Q: What chemical problem does this site pose to a binder?

A: It mixes greasy and polar surfaces. The target, a DUF3887 domain-containing protein from Pseudomonas, presents a helical stretch where methionines sit among small, polar and charged residues, beside aromatic-rich strands and a short loop. A binder has to bury nonpolar surface without stranding polar groups.

Q: The binder is a nanobody, and both chains are numbered sequentially, with no antibody scheme.

Target: MKLAVGVTCAMLLAMTSLARAEHLEGQVREAIEAAMQGECSEVLSTMVKASCEGQIDRMTQALSQLGPLASVEFKGNEDTPSGSAEVYQATHANGKMLWLAIKAPSGKLSMFWSPGPQ

Starting design: EVQLVESGGGLVQPGGSLRLSCAASGFTFSDYGIAWFRQAPGKEREFVAESYTSDNTKYGASVVGRFTMSRDDSKNTVYLQMNSLRAEDTAVYYCAAPDKRLFFGPYVYWGQGTLVTVSS

Co-folded model of the target and the binder:
């Protein structure tokens, strides 16, 4: 008699589905970590990097008040005039901040901005 | 509607000075950081200076010590005093403002620009 199927894929699909979502987490984390050190990351597209250079001192001060970055978590997508952005929650020791990011065909971030601390 | 209008560009010899103005309407500077950018022919736009408040001004490395930004909130106007000008300062100069609803984001309001030419 044939054996019943012993292992369901449901648990693996749930974990692999989240793990296989659009993966800008690494680029978002790199951009945040660079900003905490007063630098605009090379993962940013030219215009986003130029905007970052104008705002970096204020951004570094705000991020330093939040403390060390502990995690960056994908929270879903949001439609914007520039396209579907990925939303990330950055969790720091002293607070949280949301980030919106879009990856350009070049592989760089063509959107990287925040509405501010939560 | 937010509008930014630059003025004061022109032709100047190396070592000379110019003062640029950016007049704003449709918002109040006290709520915004206002920045100057420049774009030389064939080059990408470059950050020049930003004044977030009257006491917080940041300058790009290529202009620090030569350029001074100031603001007059009563006239809704910012100024860029450019001294010791060099040929490499030749560019169209733009003033720009971010969307105040964003903590950190793109500059979304831009003027039409004013041309500065530094040539002997």
């Amino acid at each position: 008699m044939k054996l019943a199927v012993g292992v369901t894929c449901a648990m693996l699909l749930a974990m692999t589905s989240l793990a296989r979502a659009e993966h800008l987490e690494g680029q978002v984390r790199e951009a945040i970590e660079a900003a905490m050190q007063g630098e605009c990351s090379e993962v940013l597209s030219t215009m986003v990097k130029a905007s970052c250079e104008g705002q970096i001192d204020r951004m570094t001060q705000a991020l330093s008040q939040l403390g060390p970055l502990a995690s960056v978590e994908f929270k879903g997508n949001e439609d914007t005039p520039s396209g579907s952005a990925e939303v990330y929650q950055a969790t720091h020791a002293n607070g949280k901040m949301l980030w919106l990011a879009i990856k350009a065909p070049s592989g760089k971030l063509s959107m990287f901005w925040s509405p501010g601390p939560q | 509607e937010v509008q930014l209008v630059e003025s004061g560009g022109g032709l100047v010899q190396p070592g000379g000075s110019l003062r640029l103005s950016c007049a704003a309407s449709g918002f109040t500077f006290s709520d915004y950081g206002i920045a100057w950018f420049r774009q030389a022919p064939g080059k990408e736009r470059e950050f020049v200076a930003e004044s977030y408040t009257s006491d917080n001004t940041k300058y790009g490395a290529s202009v620090v010590g030569r350029f001074t930004m100031s603001r007059d909130d009563s006239k809704n106007t910012v100024y860029l005093q450019m001294n010791s000008l060099r040929a490499e300062d030749t560019a169209v100069y733009y003033c720009a403002a971010p969307d105040k609803r964003l903590f950190f984001g793109p500059y979304v309001y831009w003027g039409q620009g004013t041309l500065v030419t530094v040539s002997s």

What kind of evidence is there?

A: Every structure, and every verdict on whether binding rises, falls or holds, is computed rather than measured. Each step is compared with the incumbent, the best design so far.

Q: The first step is P106L, in the binder's CDR3. What does it do?

A: Pro106 has no assignable contacts, because the starting design cannot be placed reliably on the target. The variant underperforms in silico. Its placement is also uncertain, so contacts offer no explanation.

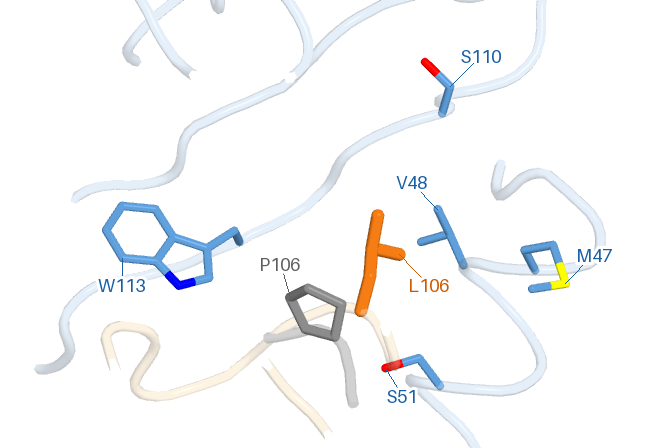
P106L near target Met47, Val48, Ser51 and Trp113, with the old side chain gray, the new one orange and target residues blue. Each close-up shows one of several predicted models, with close polar atoms joined by dashes; only those that persist from model to model count as bonds in the text.

Q: What about F104R, in the same loop?

A: Phe104 likewise has no known partners. With arginine, the design is expected to be a weaker binder. It remains unplaced, though trading a ring for a charge may remove useful nonpolar surface.

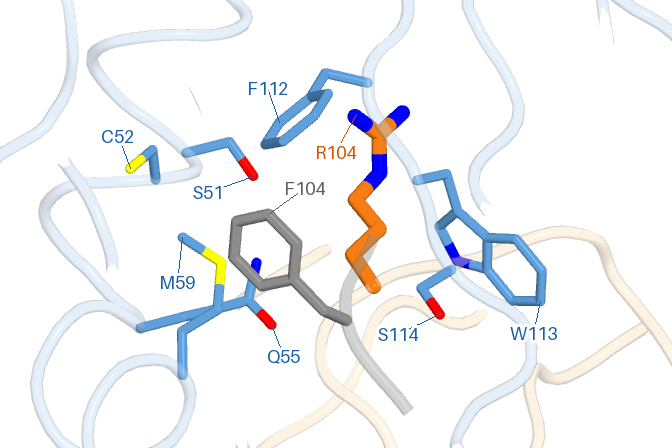
F104R with target Gln55, Met59, Phe112 and Trp113.

Q: And Y107Q, further along CDR3?

A: What Tyr107 touches is unknown at this stage. Glutamine underperforms in silico, and no dependable complex emerges to show why.

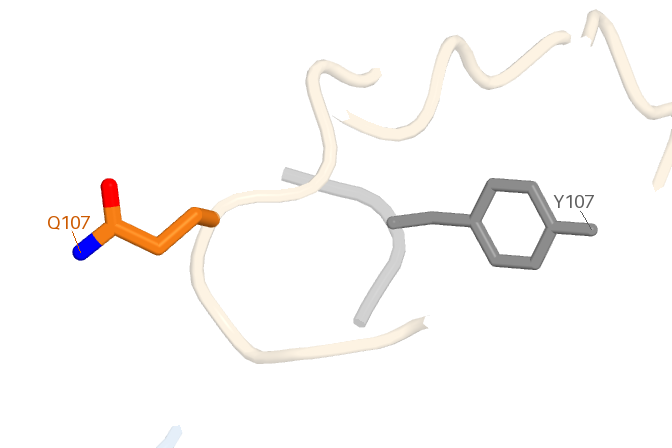
Y107Q, with the old binder laid onto the new pose and no target residue close enough to draw.

Q: How does Y52F, in CDR2, fare?

A: Tyr52 has no established contacts either. Predicted binding is about the same without its hydroxyl. The binding mode stays unresolved, and the starting design remains the incumbent.

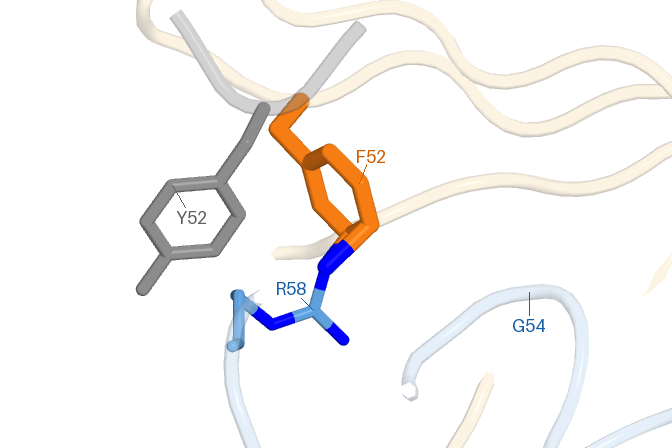
Y52F with target Gly54 and Arg58.

Q: What happens with E50Q in CDR2 plus F103Y, G105T and Y107T in CDR3?

A: None of the original residues has a defined partner. The combination is expected to be a weaker binder. It still docks ambiguously, and no single substitution can be blamed.

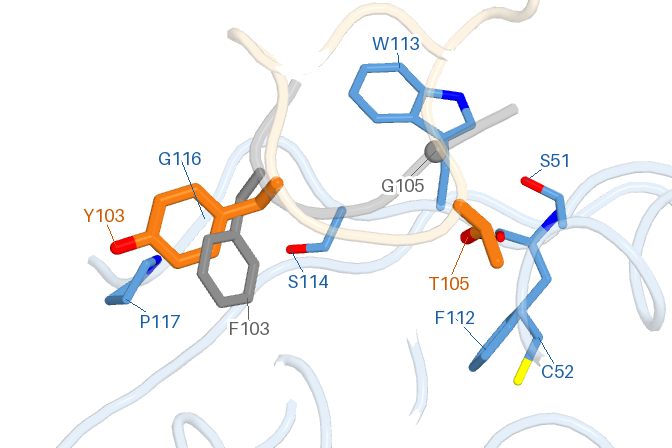
F103Y and G105T with target Ser51, Phe112, Trp113 and Ser114.

Q: And G105E alone?

A: Gly105 has no contacts that can be trusted. The glutamate variant underperforms in silico, again without a settled position. The loop may need glycine's flexibility, but that is conjecture.

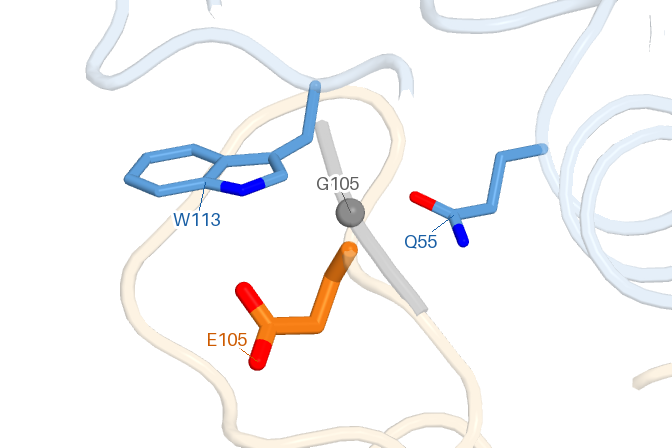
G105E with target Gln55 and Trp113.

Q: What does P98R do, near the start of CDR3?

A: Pro98 has no identifiable partner. This variant is expected to be a far stronger binder and becomes the incumbent. There is now a credible complex, in which Arg98 lies against target Ser51 and Gln55 and hydrogen-bonds to Ser51, including its backbone. A long hydrogen-bond donor plausibly suits this polar helix face, and removing proline may also free the loop.

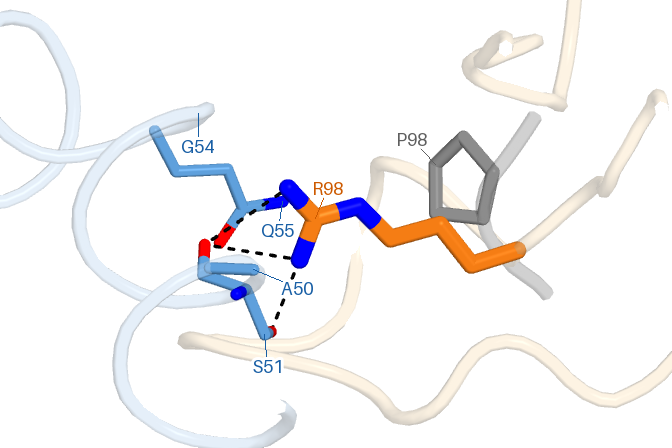
P98R with target Ala50, Ser51, Gly54 and Gln55.

Q: What about R98G at that same position?

A: Arg98 holds target Ser51 and touches Gln55. Glycine underperforms in silico and makes no persistent contact. The binder's Gly105 backbone gains a hydrogen bond to target Gln55, but Tyr52 and the Leu102 backbone lose theirs, and Phe103 leaves target Trp99. This suggests that arginine contributes more than the absence of proline, so it stays.

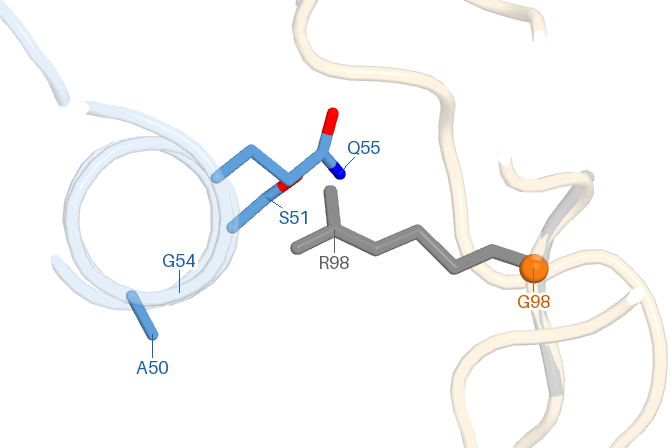
R98G with target Ala50, Ser51, Gly54 and Gln55.

Q: How does Y52F fare with Arg98 present?

A: Here the binder's Tyr52 rests against target Gln55 and hydrogen-bonds to it. The substitution outperforms in silico and is carried forward. Phe52 covers target Gly54 and Gln55, Arg98 gains a hydrogen bond to Gln55, and the binder's Tyr107 reaches target Met47. Losing the hydroxyl may free Gln55 for arginine. The same substitution was neutral earlier, so its value apparently depends on context.

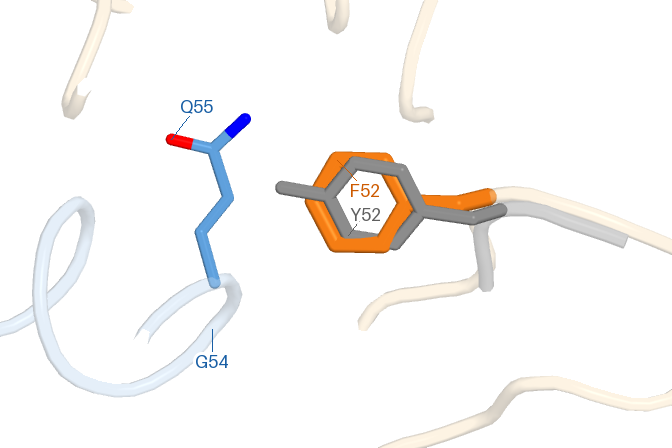
Y52F with target Gly54 and Gln55.

Q: What about F103L, in CDR3?

A: Phe103 nestles among target Met59, Ala62, Leu63, Met97, Trp99, Ser114, Gly116 and Pro117, and pairs backbone to backbone with Ser114. With leucine, the design is expected to be a far weaker binder. It can no longer be placed with confidence. Leucine may fill this broad, mostly nonpolar hollow poorly in the present loop.

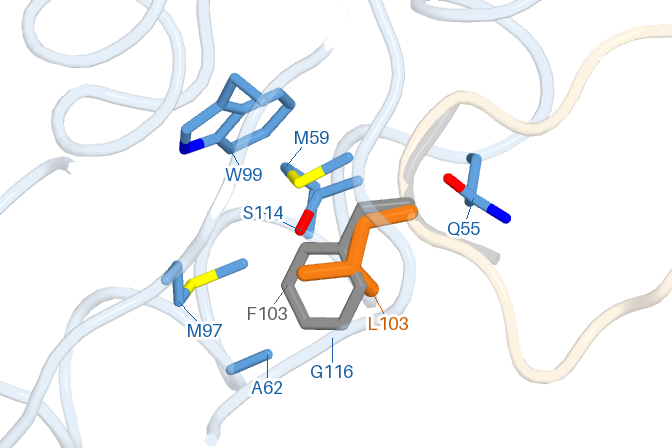
F103L with target Met59, Ala62, Met97, Trp99 and Ser114.

Q: Suppose F103L comes with R98Y, L102F and F104L, all in CDR3?

A: Arg98 bonds to target Ser51 and Gln55, and Phe103 occupies its hollow. Leu102 touches target Trp113 and Pro115, while Phe104 contacts Ala35, Cys52, Gln55, Met59, Trp99 and Phe112. Both backbones bond to Gln55, and Phe104's also to Ser51.

The set underperforms in silico by a wide margin. Tyr98 touches Gln55 and bonds to target Arg58, leaving Ser51. Phe102 keeps its nonpolar neighbors but loses the Gln55 bond. Leu103 keeps the Ser114 pairing but misses Gly116 and Pro117, and Leu104 no longer reaches Trp99. The backbones of binder Lys100 and Gly105 also lose hydrogen bonds. New framework contacts evidently do not compensate, though the damage cannot be assigned to one substitution.

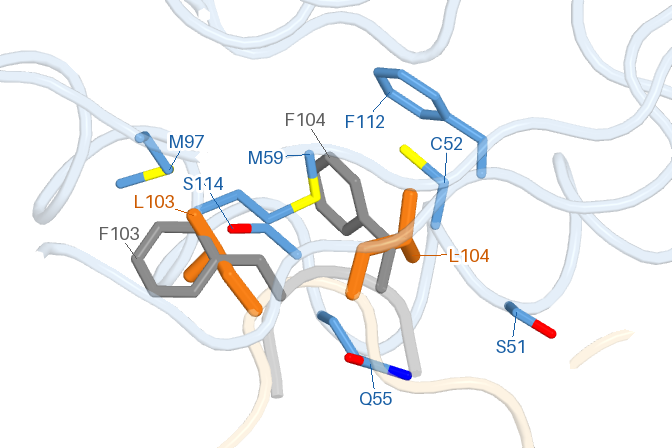
F103L and F104L with target Cys52, Gln55, Met59, Met97 and Phe112.

Q: And L102P by itself?

A: Leu102 leans on target Trp113 and Pro115, with its backbone bonded to Gln55. The proline variant is expected to be a much weaker binder. Pro102 keeps only Trp113, Arg98 loses its bonds to target Ser51, and framework Phe37 leaves target Met47, although other framework contacts form. Proline lacks a backbone NH and restricts the chain, which may unsettle this version of the loop.

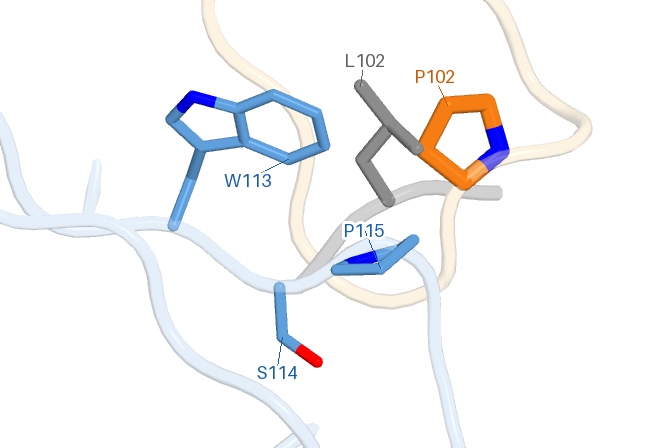
L102P with target Trp113, Ser114 and Pro115.

Q: What comes of F52N in CDR2 with L102N, F104V and P106V in CDR3?

A: The binder's Phe52 covers target Gly54 and Gln55, Leu102 and Pro106 flank target Trp113, and Phe104 sits between helix and strands. This variant underperforms heavily in silico, and its position becomes uncertain. Removing so much nonpolar surface is a plausible cause, but the individual effects are inseparable.

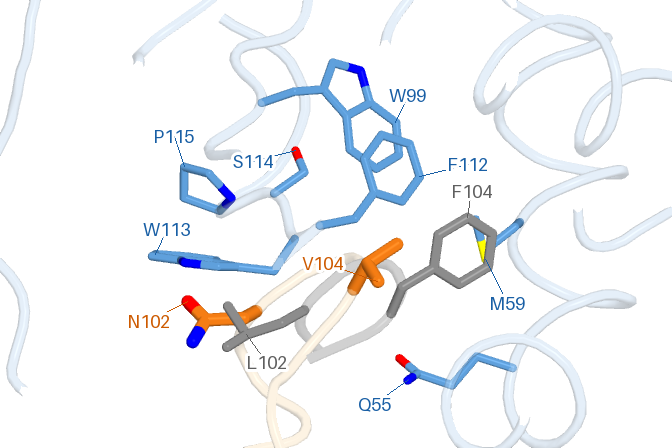
F104V and L102N with target Gln55, Met59, Trp99, Phe112 and Trp113.

Q: What about G33A and I34M in CDR1, together with L102P and F103I?

A: The binder's Gly33 and Ile34 make no lasting target contact. Leu102 touches target Trp113 and Pro115 and bonds to Gln55, while Phe103 fills the hollow by Met59 and Met97. The combination is expected to be a stronger binder, and it becomes the incumbent.

Ala33 and Met34 also stay off the target, and Pro102 touches only Trp113. Ile103 retains Met59, Ala62, Met97, Ser114 and Gly116, along with the backbone pairing. Arg98 lets go of Ser51, while framework Phe37, Glu44 and Arg45 gain contacts with target Ser51, Thr46 and Met47, respectively. The contacts do not readily explain the gain, since L102P alone causes similar shifts. Branched isoleucine or the CDR1 changes may help the loop accommodate proline, but none can be credited separately.

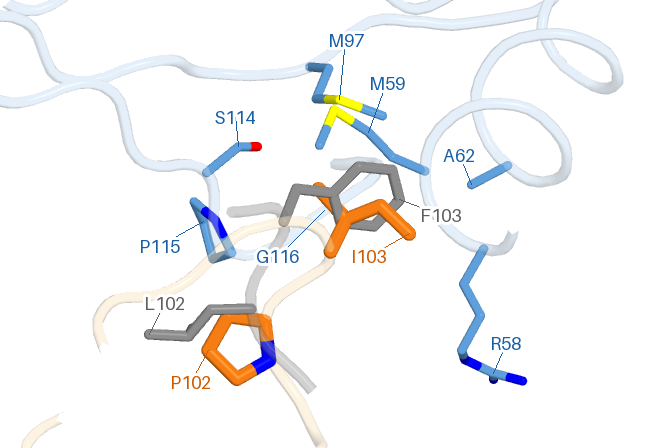
F103I and L102P with target Met59, Ala62, Met97, Ser114 and Pro115.

Q: What does K58N do, in CDR2?

A: The binder's Lys58 lies along target Gly54 and Asp57, forming a salt bridge with Asp57. Asparagine underperforms in silico. It bonds to the Gly54 backbone, but a short neutral amide probably cannot replace the charge pair.

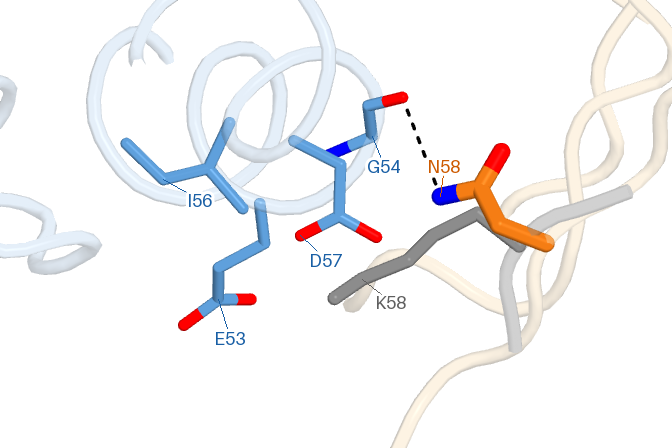
K58N with target Glu53, Gly54, Ile56 and Asp57.

Q: And F104Y, in CDR3?

A: Phe104 now sits among target Val48, Ser51, Cys52, Gln55, Met59, Trp99 and Phe112, with its backbone paired to Ser114. With tyrosine, a far weaker binder is expected. Tyr104 keeps much of that packing and hydrogen-bonds to the backbones of target Val48 and Cys52, but neighboring Ile103 loses its Ser114 pairing. Fitting a hydroxyl into this pocket probably displaces the loop, costing more than the new bonds return.

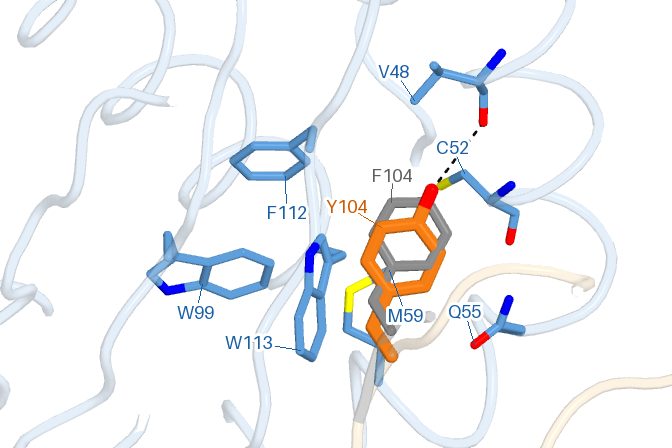
F104Y with target Val48, Cys52, Met59, Trp99 and Phe112.

Q: How does K58H, in CDR2, compare?

A: Lys58 again starts with its Gly54 contact and its salt bridge to target Asp57. Histidine underperforms in silico. It touches Gly54 and hydrogen-bonds to Asp57 and the Glu53 backbone, while the binder's Ile103 loses side-on contact with target Ser114. Histidine is mostly uncharged at neutral pH, so, as with asparagine, the missing positive charge is the likely cost.

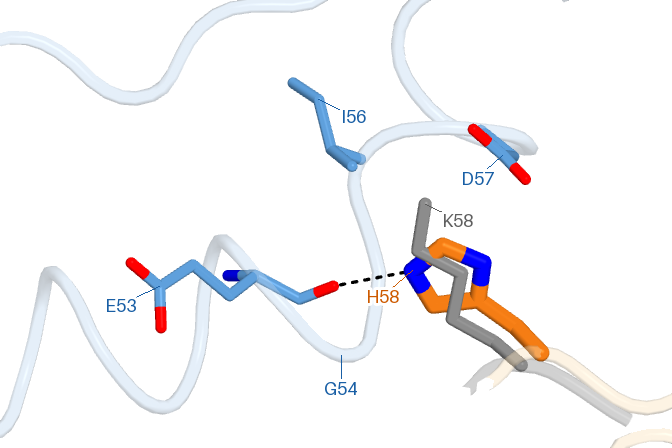
K58H with target Glu53, Gly54, Ile56 and Asp57.

Q: Which design is best overall?

A: The one carrying G33A, I34M, Y52F, P98R, L102P and F103I. It is expected to be a far stronger binder than the starting design, and its interface is modelled with confidence.

Final design: EVQLVESGGGLVQPGGSLRLSCAASGFTFSDYAMAWFRQAPGKEREFVAESFTSDNTKYGASVVGRFTMSRDDSKNTVYLQMNSLRAEDTAVYYCAARDKRPIFGPYVYWGQGTLVTVSS

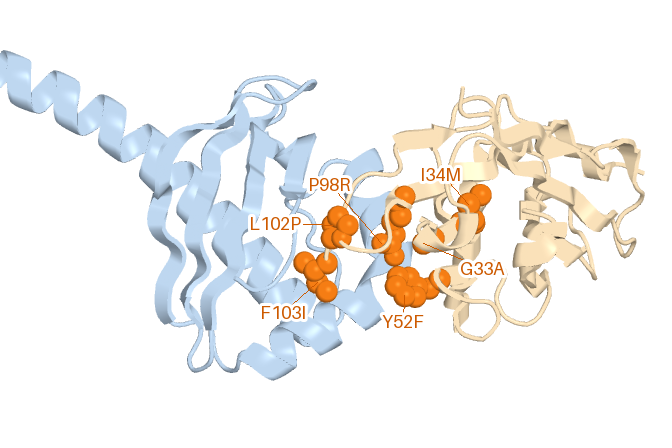
The whole final complex, with the target pale blue, the binder pale orange and side chains that differ from the start as orange spheres.

Q: What does this target want from a binder?

A: The predictions favor a nonpolar CDR3 tip between the target's helical stretch and strands. Binder position 104 suits phenylalanine, against target Met59, Trp99 and Phe112. Position 103 suits a sizeable hydrophobic residue near target Met97: phenylalanine, or isoleucine alongside Pro102 and the CDR1 substitutions. Both positions pair their backbones with target Ser114, while Pro102 and Pro106 flank target Trp113 and Gly105's backbone bonds to target Gln55.

Along the helical face, the predictions favor arginine at binder position 98 beside target Gln55, phenylalanine at 52, which ends up against target Arg58, and lysine at 58 for target Asp57. The binder's Tyr107 and framework residues extend the contact around target Met47 and Ser51.

They disfavor a hydroxyl or charge at binder position 104, neutral replacements for Lys58, glycine or proline at 98, and F103L or L102P made alone. Extra hydrogen bonds are no guarantee of better predicted binding when they come at the cost of a salt bridge or the loop's backbone pairing.